# A minibinder against a Streptomyces STAS domain

The target is a STAS domain-containing protein from Streptomyces, and the sequence shown may be one domain of it.

Target sequence: MTVPGRGVLRVLRVAGEVDIDTAPVLQFALQQSVADRPHTTVVDLSALVFGDSSTLNALIRAHHRLPALVITGPLRPTVRRLFTLSGLEDFFTTAPDTGTVVKRVTAP

Starting binder, 63 residues: MKVIIDFLNNRIDIFTEDGKMYLRVYVYDPSDPDGEKVYEYDLGENYEEDAKEAFKEAKELLQ

Predicted complex (target, then binder):
């Protein structure tokens, strides 16, 4: 069996805190999606407790390199403010949750 | 901090602990007493090429 989601969907569930010291984990995961080229990459931030500019930079870079990147929540208030205060709330494609994106991709 | 990638019955966790990056692969295996086999790769700090190779090997385990 080939790696599921290679041709259609990959979901990256991000948990914990992303800052300059931990951003390499997110960067590496996104880079593997860039290399594998699924049609859609979901970055699920519902378990993200804290993010900063290193989070945004990683996502922006991935946006430019992936066929499609979708950010899903629900976002915790501090994470939502990160996007709002950075002026990026309209830059990314978003969906309310990962289940919504999965249903859309796997619907008959 | 971790990133979790699910592949049907399998999972890849990418995480940091004590300043080091790890890749942990959970492969569904009903013949195993725990129902799965676990493989771990220590990627160290800032090892981009080693991390790419480890991820490639992890994907092969899922086939």
């Amino acid at each position: 069996m080939t790696v599921p989601g290679r041709g259609v969907l990959r979901v990256l569930r991000v948990a914990g805190e992303v800052d300059i010291d931990t951003a390499p984990v997110l960067q590496f995961a996104l880079q593997q999606s860039v290399a594998d080229r699924p049609h859609t990459t979901v970055v699920d931030l519902s378990a993200l407790v804290f993010g900063d500019s290193s989070t945004l930079n990683a996502l922006i870079r991935a946006h430019h390199r992936l066929p499609a990147l979708v950010i899903t929540g629900p976002l915790r208030p501090t994470v939502r403010r990160l996007f709002t205060l950075s002026g990026l709330e309209d830059f990314f494609t978003t969906a309310p949750d990962t289940g919504t994106v999965v249903k859309r991709v796997t619907a008959p | 901090m971790k990133v979790i990638i699910d592949f049907l019955n399998n999972r890849i966790d990418i995480f940091t602990e004590d300043g080091k990056m790890y890749l942990r692969v959970y492969v569904y295996d009903p013949s195993d007493p725990d129902g799965e086999k676990v493989y771990e790769y220590d990627l160290g700090e800032n090892y981009e090429e080693d991390a790419k190779e480890a991820f490639k090997e992890a994907k092969e385990l899922l086939q």

The target site comprises a strand (Arg10 to Ala15), a loop (Glu17 and Val18) and a helical face (Thr22 to Asp36). The binder's first strand pairs with the target strand, while its sheet and helix lie against the helical face.

All structures and binding effects here are computed, and only experiments could confirm them. Each design carries mutations in the binder and is compared with the reference, the best design up to that point.

## The binder helix

Design 1 introduces K52L, where lysine only grazes target Phe28 and Gln32. In our computational screen, binding is essentially unchanged, and the starting binder remains the reference. Leucine packs against Phe28, but this nonpolar contact apparently adds little here.

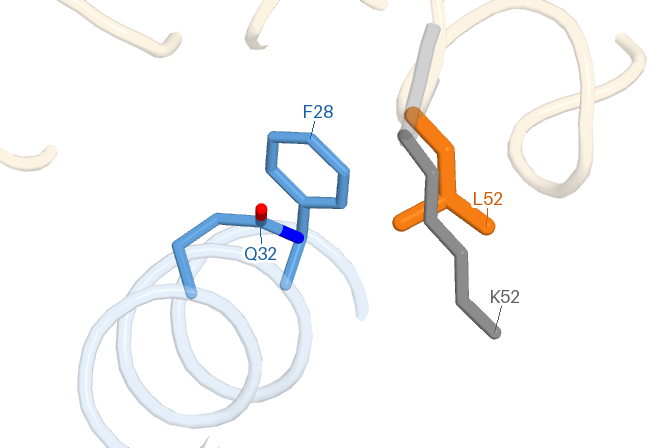
K52L beside target Phe28 and Gln32, with the old side chain gray, the new one orange and target residues blue. In every panel, a dashed line is a polar contact in that particular model; some don't hold up in repeat predictions, and the text doesn't count them.

Design 2 combines F55W and K59R. Phe55 rests on target Phe28 and Gln32, and Lys59 forms a salt bridge with target Asp36. Together the mutations improve predicted affinity, and this design becomes the reference. Both keep their partners, although Arg59 also approaches the like-charged target Arg10. A broader aromatic ring or arginine's greater hydrogen-bonding capacity could help, but their contributions cannot be separated.

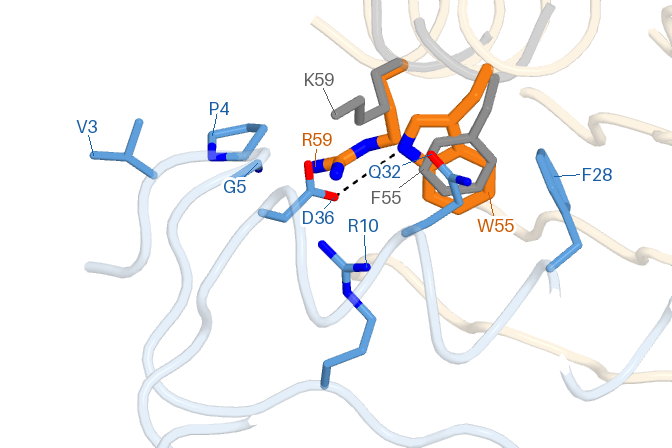
F55W and K59R with target residues including Arg10, Phe28, Gln32 and Asp36.

## The binder sheet and the target groove

Design 3 pairs V3F with I5V. Val3 sits in a groove lined by target Leu12, Val25, Leu26 and Ala29, and Ile5 touches Leu12. This variant is predicted to bind far less strongly than the reference. No reliable binding arrangement emerges. Phenylalanine may be too bulky for the groove, although the shorter residue at position 5 could contribute.

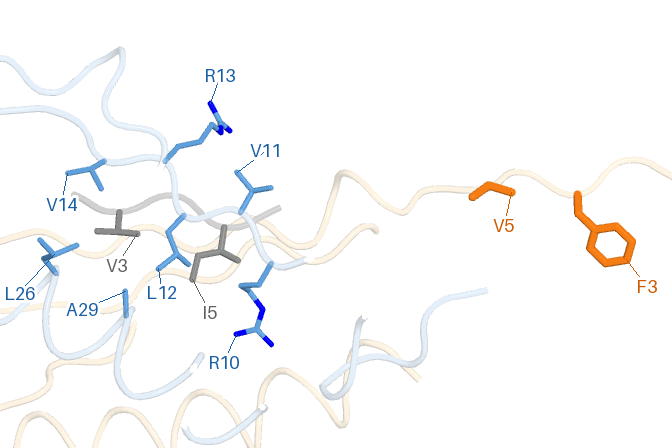
V3F and I5V overlaid on the reference pose, near target Leu12, Leu26 and Ala29.

Design 4 makes F7L, replacing a ring that lies against target Arg10. The computed result is a loss for binding. Leucine finds no lasting target contact, suggesting that an aromatic ring's reach and flat face suit the arginine better.

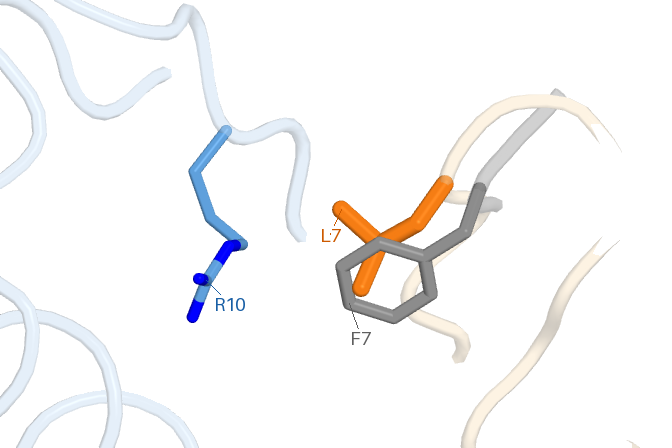
F7L beside target Arg10.

Design 5 tests M21I, where methionine spans target Pro24, Val25 and Phe28. When it is introduced, predicted binding declines. Isoleucine retains only Val25, and binder Thr16 loses its contact with that residue. A short, branched side chain probably follows this surface less well than flexible methionine.

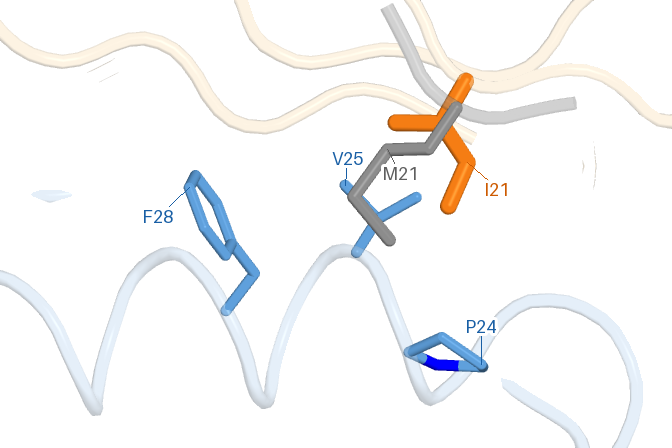
M21I with target Pro24, Val25 and Phe28.

Design 6 applies D6I to an aspartate that forms a salt bridge with target Arg13. Modelled affinity falls sharply. The binder adopts a different pose, with Ile6 against target Leu12, Val14, Val25, Leu26 and Ala29, largely the groove that held binder Val3. The added hydrophobic residue may encourage a competing, poorer alignment of the strand.

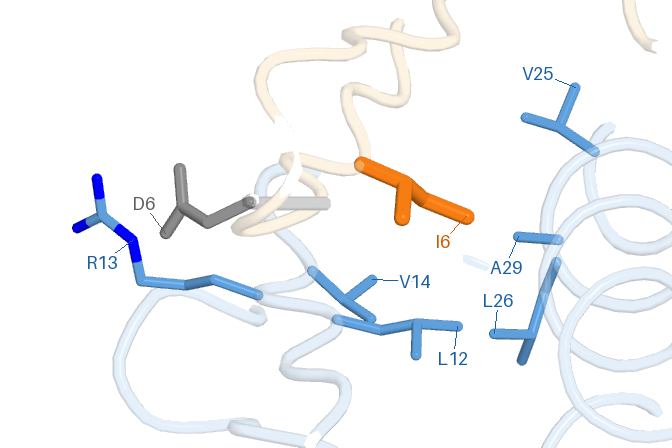
D6I with the old binder overlaid on the new pose, near target Leu12, Arg13, Val14, Val25, Leu26 and Ala29.

Design 7 combines K2T and L43E. Lys2 makes a backbone hydrogen bond with target Ala15, while Leu43, in the fourth strand, has no persistent target contact. The screen predicts much weaker binding. The hydrogen bond survives and Glu43 stays off the target, though binder Met21 loses target Pro24. These small changes do not explain the drop. A charge at position 43 might disturb the binder's own packing, but neither mutation is tested alone.

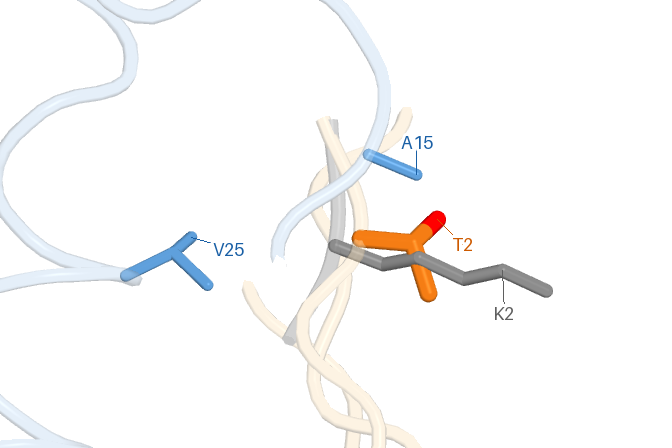
K2T with target Ala15 and Val25.

Design 8 introduces V3A, trimming the valine that contacts target Leu12, Val25, Leu26 and Ala29. Predicted affinity is severely compromised, and the binder cannot be placed with confidence. Alanine likely leaves the groove underfilled. Taken with design 3, this suggests that the groove needs a hydrophobic side chain of about valine's size.

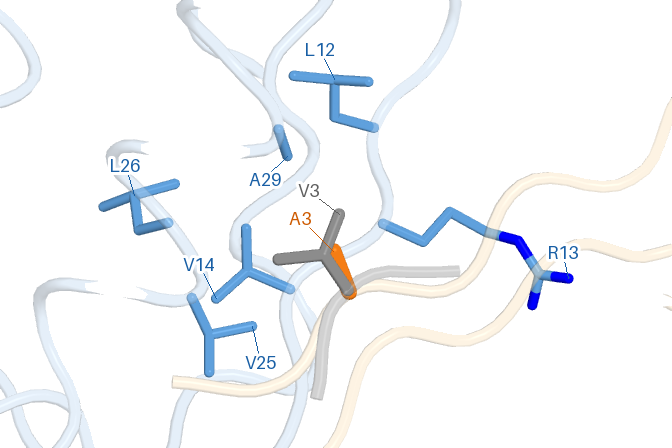
V3A overlaid on the reference pose, near target Leu12, Val25, Leu26 and Ala29.

## The helix face near target Phe28

Design 9 makes Y47V, where tyrosine leans on target Phe28. In the model, the variant binds about as strongly as the reference, which is retained. Valine has no regular target contact, so the tyrosine's contribution appears small.

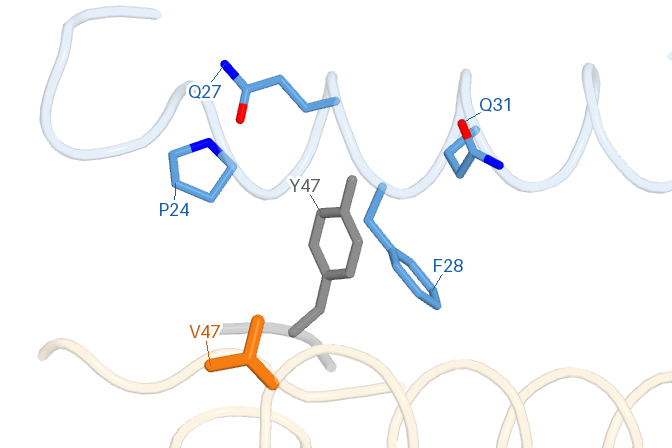
Y47V with target Pro24, Gln27, Phe28 and Gln31.

Design 10 revisits K52L, now alongside Trp55 and Arg59, with lysine brushing target Phe28 and Gln31. The prediction is a gain for binding, and this design becomes the reference. Leucine touches target Phe28 and Gln32 only lightly, so the contacts do not account for the gain. The contrast with design 1 may reflect the altered helix neighbors.

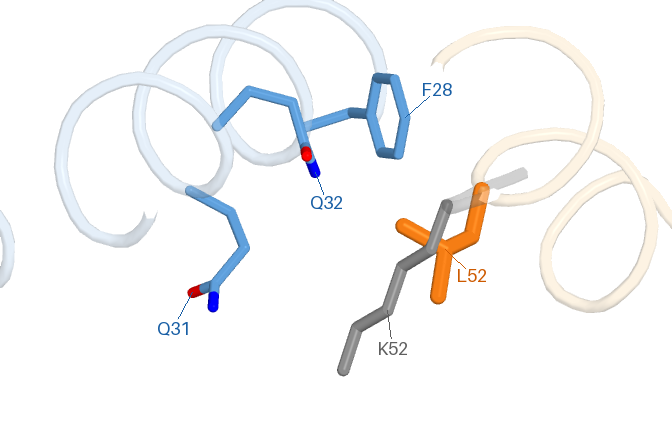
K52L with target Phe28, Gln31 and Gln32.

## The paired strand and the C terminus

Design 11 tests I4T. Ile4 packs against target Arg13 and hydrogen-bonds to it through the backbone. Predicted binding holds steady, and the reference stands. Threonine loses the packing but keeps the hydrogen bond, which is probably the more important interaction.

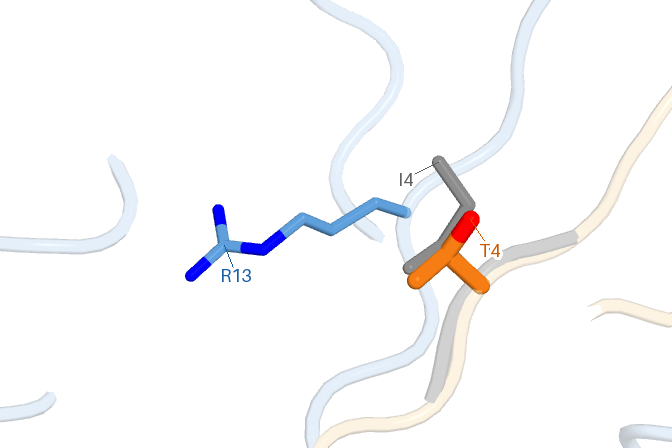
I4T beside target Arg13.

Design 12 pairs I5V with D6T, altering the contact with target Leu12 and the salt bridge with target Arg13. Computed affinity falls. The strand appears to slip by two residues: Val5 enters the groove, Thr6 pairs with Arg13, and binder Ile4 pairs with target Ala15. Binder Val3 moves to target Glu17 and Thr22, while binder Met1 loses target Val18, Thr22 and Val25. This shift plausibly causes the loss, though either mutation could drive it.

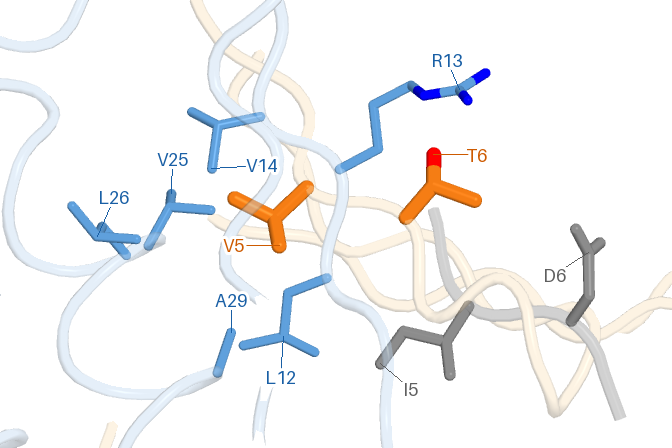
I5V and D6T with the old binder overlaid on the new pose, near target Leu12, Arg13, Val14, Val25, Leu26 and Ala29.

Design 13 introduces D6P, also removing the salt bridge with target Arg13. The screen predicts stronger binding, and this design becomes the reference. Proline packs against target Val11, and binder Met21 trades target Pro24 for Phe28. The salt bridge thus seems dispensable. Lacking a backbone NH, proline may discourage the alternative alignments seen with strand-favoring isoleucine or threonine at this position.

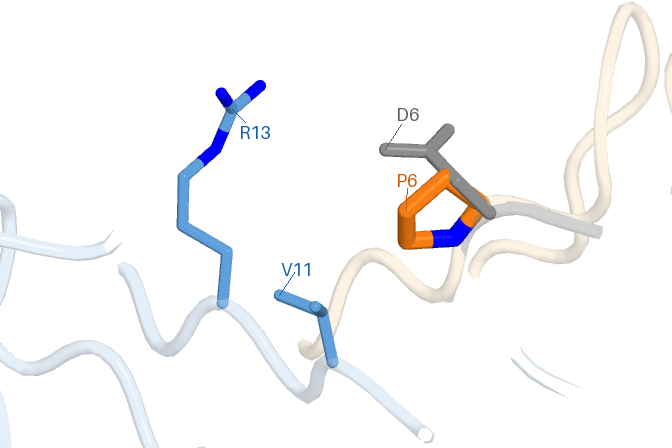
D6P with target Val11 and Arg13.

Design 14 combines I4T and Q63N. Ile4 has backbone and side-chain contacts with target Arg13, while the terminal Gln63 has no consistent partner. Predicted affinity is conserved, and neither mutation is kept. Thr4 again preserves only the backbone bond, which seems sufficient. Asn63 stays clear of the target, and binder Ile5 gains a contact with target Arg10.

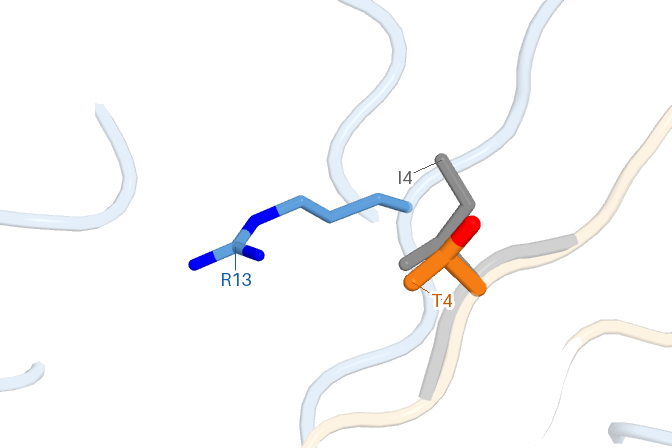
I4T next to target Arg13.

Design 15 applies Q63N alone, to a residue outside the interface. The variant is expected to bind about as strongly as the reference, which stays in place. Asparagine likewise makes no sustained target contact, consistent with an indifferent position.

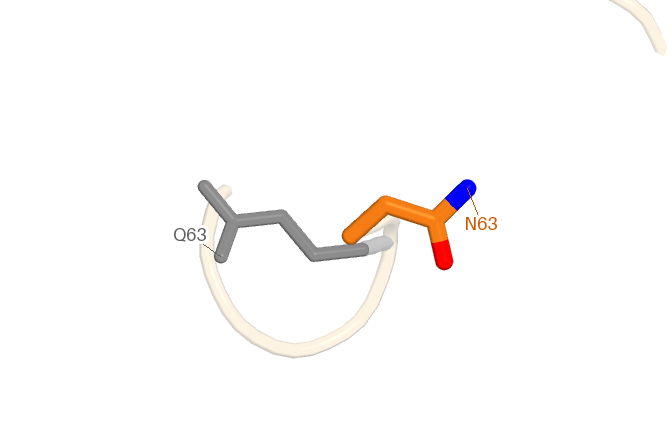
Q63N, with no target residue close enough to be drawn.

## Packing around target Val25 and Phe28

Design 16 makes A51L, where alanine touches target Phe28. The modelled result is a gain for binding, and this design becomes the reference. Leu51 and binder Leu52 now both pack against Phe28. Elsewhere, binder Val3, Ile14 and Met21 lose contact with target Leu26, Ala29 and Phe28, respectively. Fuller nonpolar coverage of the ring by the helix probably outweighs these losses.

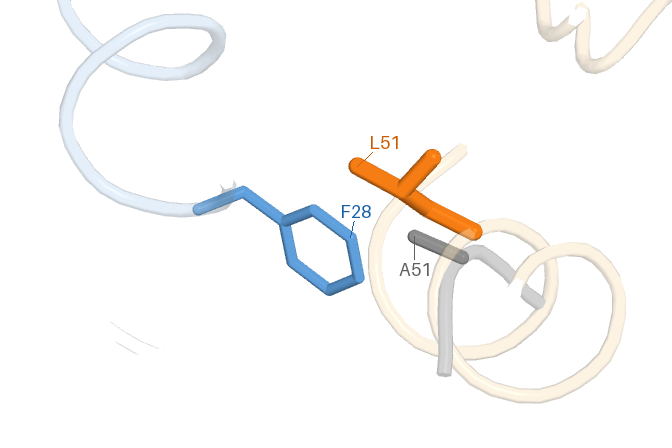
A51L beside target Phe28.

Design 17 pairs M21L with L51E, changing residues that rest on target Val25 and Phe28, respectively. Predicted binding declines steeply. Leu21 touches both, and Glu51 still meets Phe28, but binder Leu52 loses that contact. Binder Ile5, Ile14 and Thr16 gain target Arg10, Ala29 and Val25, respectively, without rescuing the design. Burying a carboxylate against the aromatic ring is a likely cost, although M21L may share responsibility.

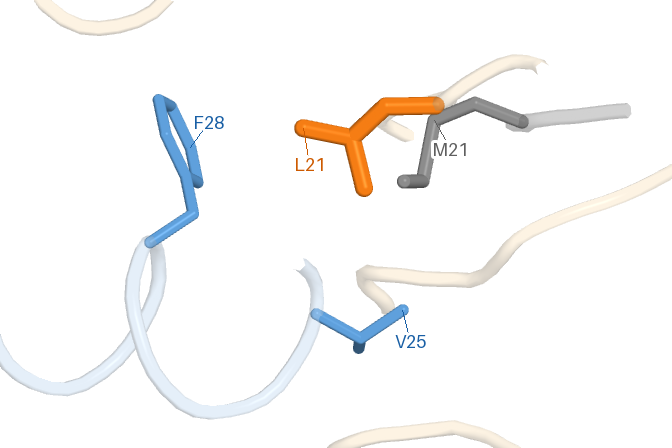
M21L with target Val25 and Phe28.

## The complex

Design 16 is the best overall, carrying D6P, A51L, K52L, F55W and K59R. It is predicted to bind far better than the starting binder, and its interface is modelled with confidence.

Final sequence: MKVIIPFLNNRIDIFTEDGKMYLRVYVYDPSDPDGEKVYEYDLGENYEEDLLEAWKEARELLQ

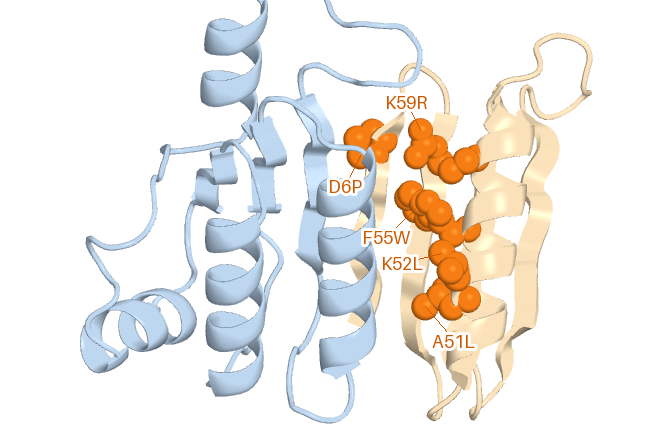
The final complex, with the target pale blue, the binder pale orange and side chains that differ from the start as orange spheres.

## What the target wants from a binder

The predictions favor a strand held in register by backbone bonds from binder positions 2 and 4 to target Ala15 and Arg13. Along it, Met1 covers the target loop and nearby helix, a valine-sized residue at position 3 fills the groove, and Ile5 meets target Leu12. Proline is preferred at position 6, beside target Val11, and an aromatic ring at position 7, against target Arg10.

On the target helix, the predictions favor nonpolar coverage of Val25 by binder Ile14 and Met21, and of Phe28 by Ile14 and leucines at positions 51 and 52. Trp55 on target Phe28 and Gln32 and Arg59 opposite target Asp36 are supported as a pair. Positions 4, 47 and 63 tolerate the mutations tried.

The predictions argue against alanine at position 3, leucine at 7 and isoleucine at 6 or 21. A bulky ring at position 3, threonine at 6 and glutamate at 43 or 51 also look unfavorable, though each was tested only alongside another mutation.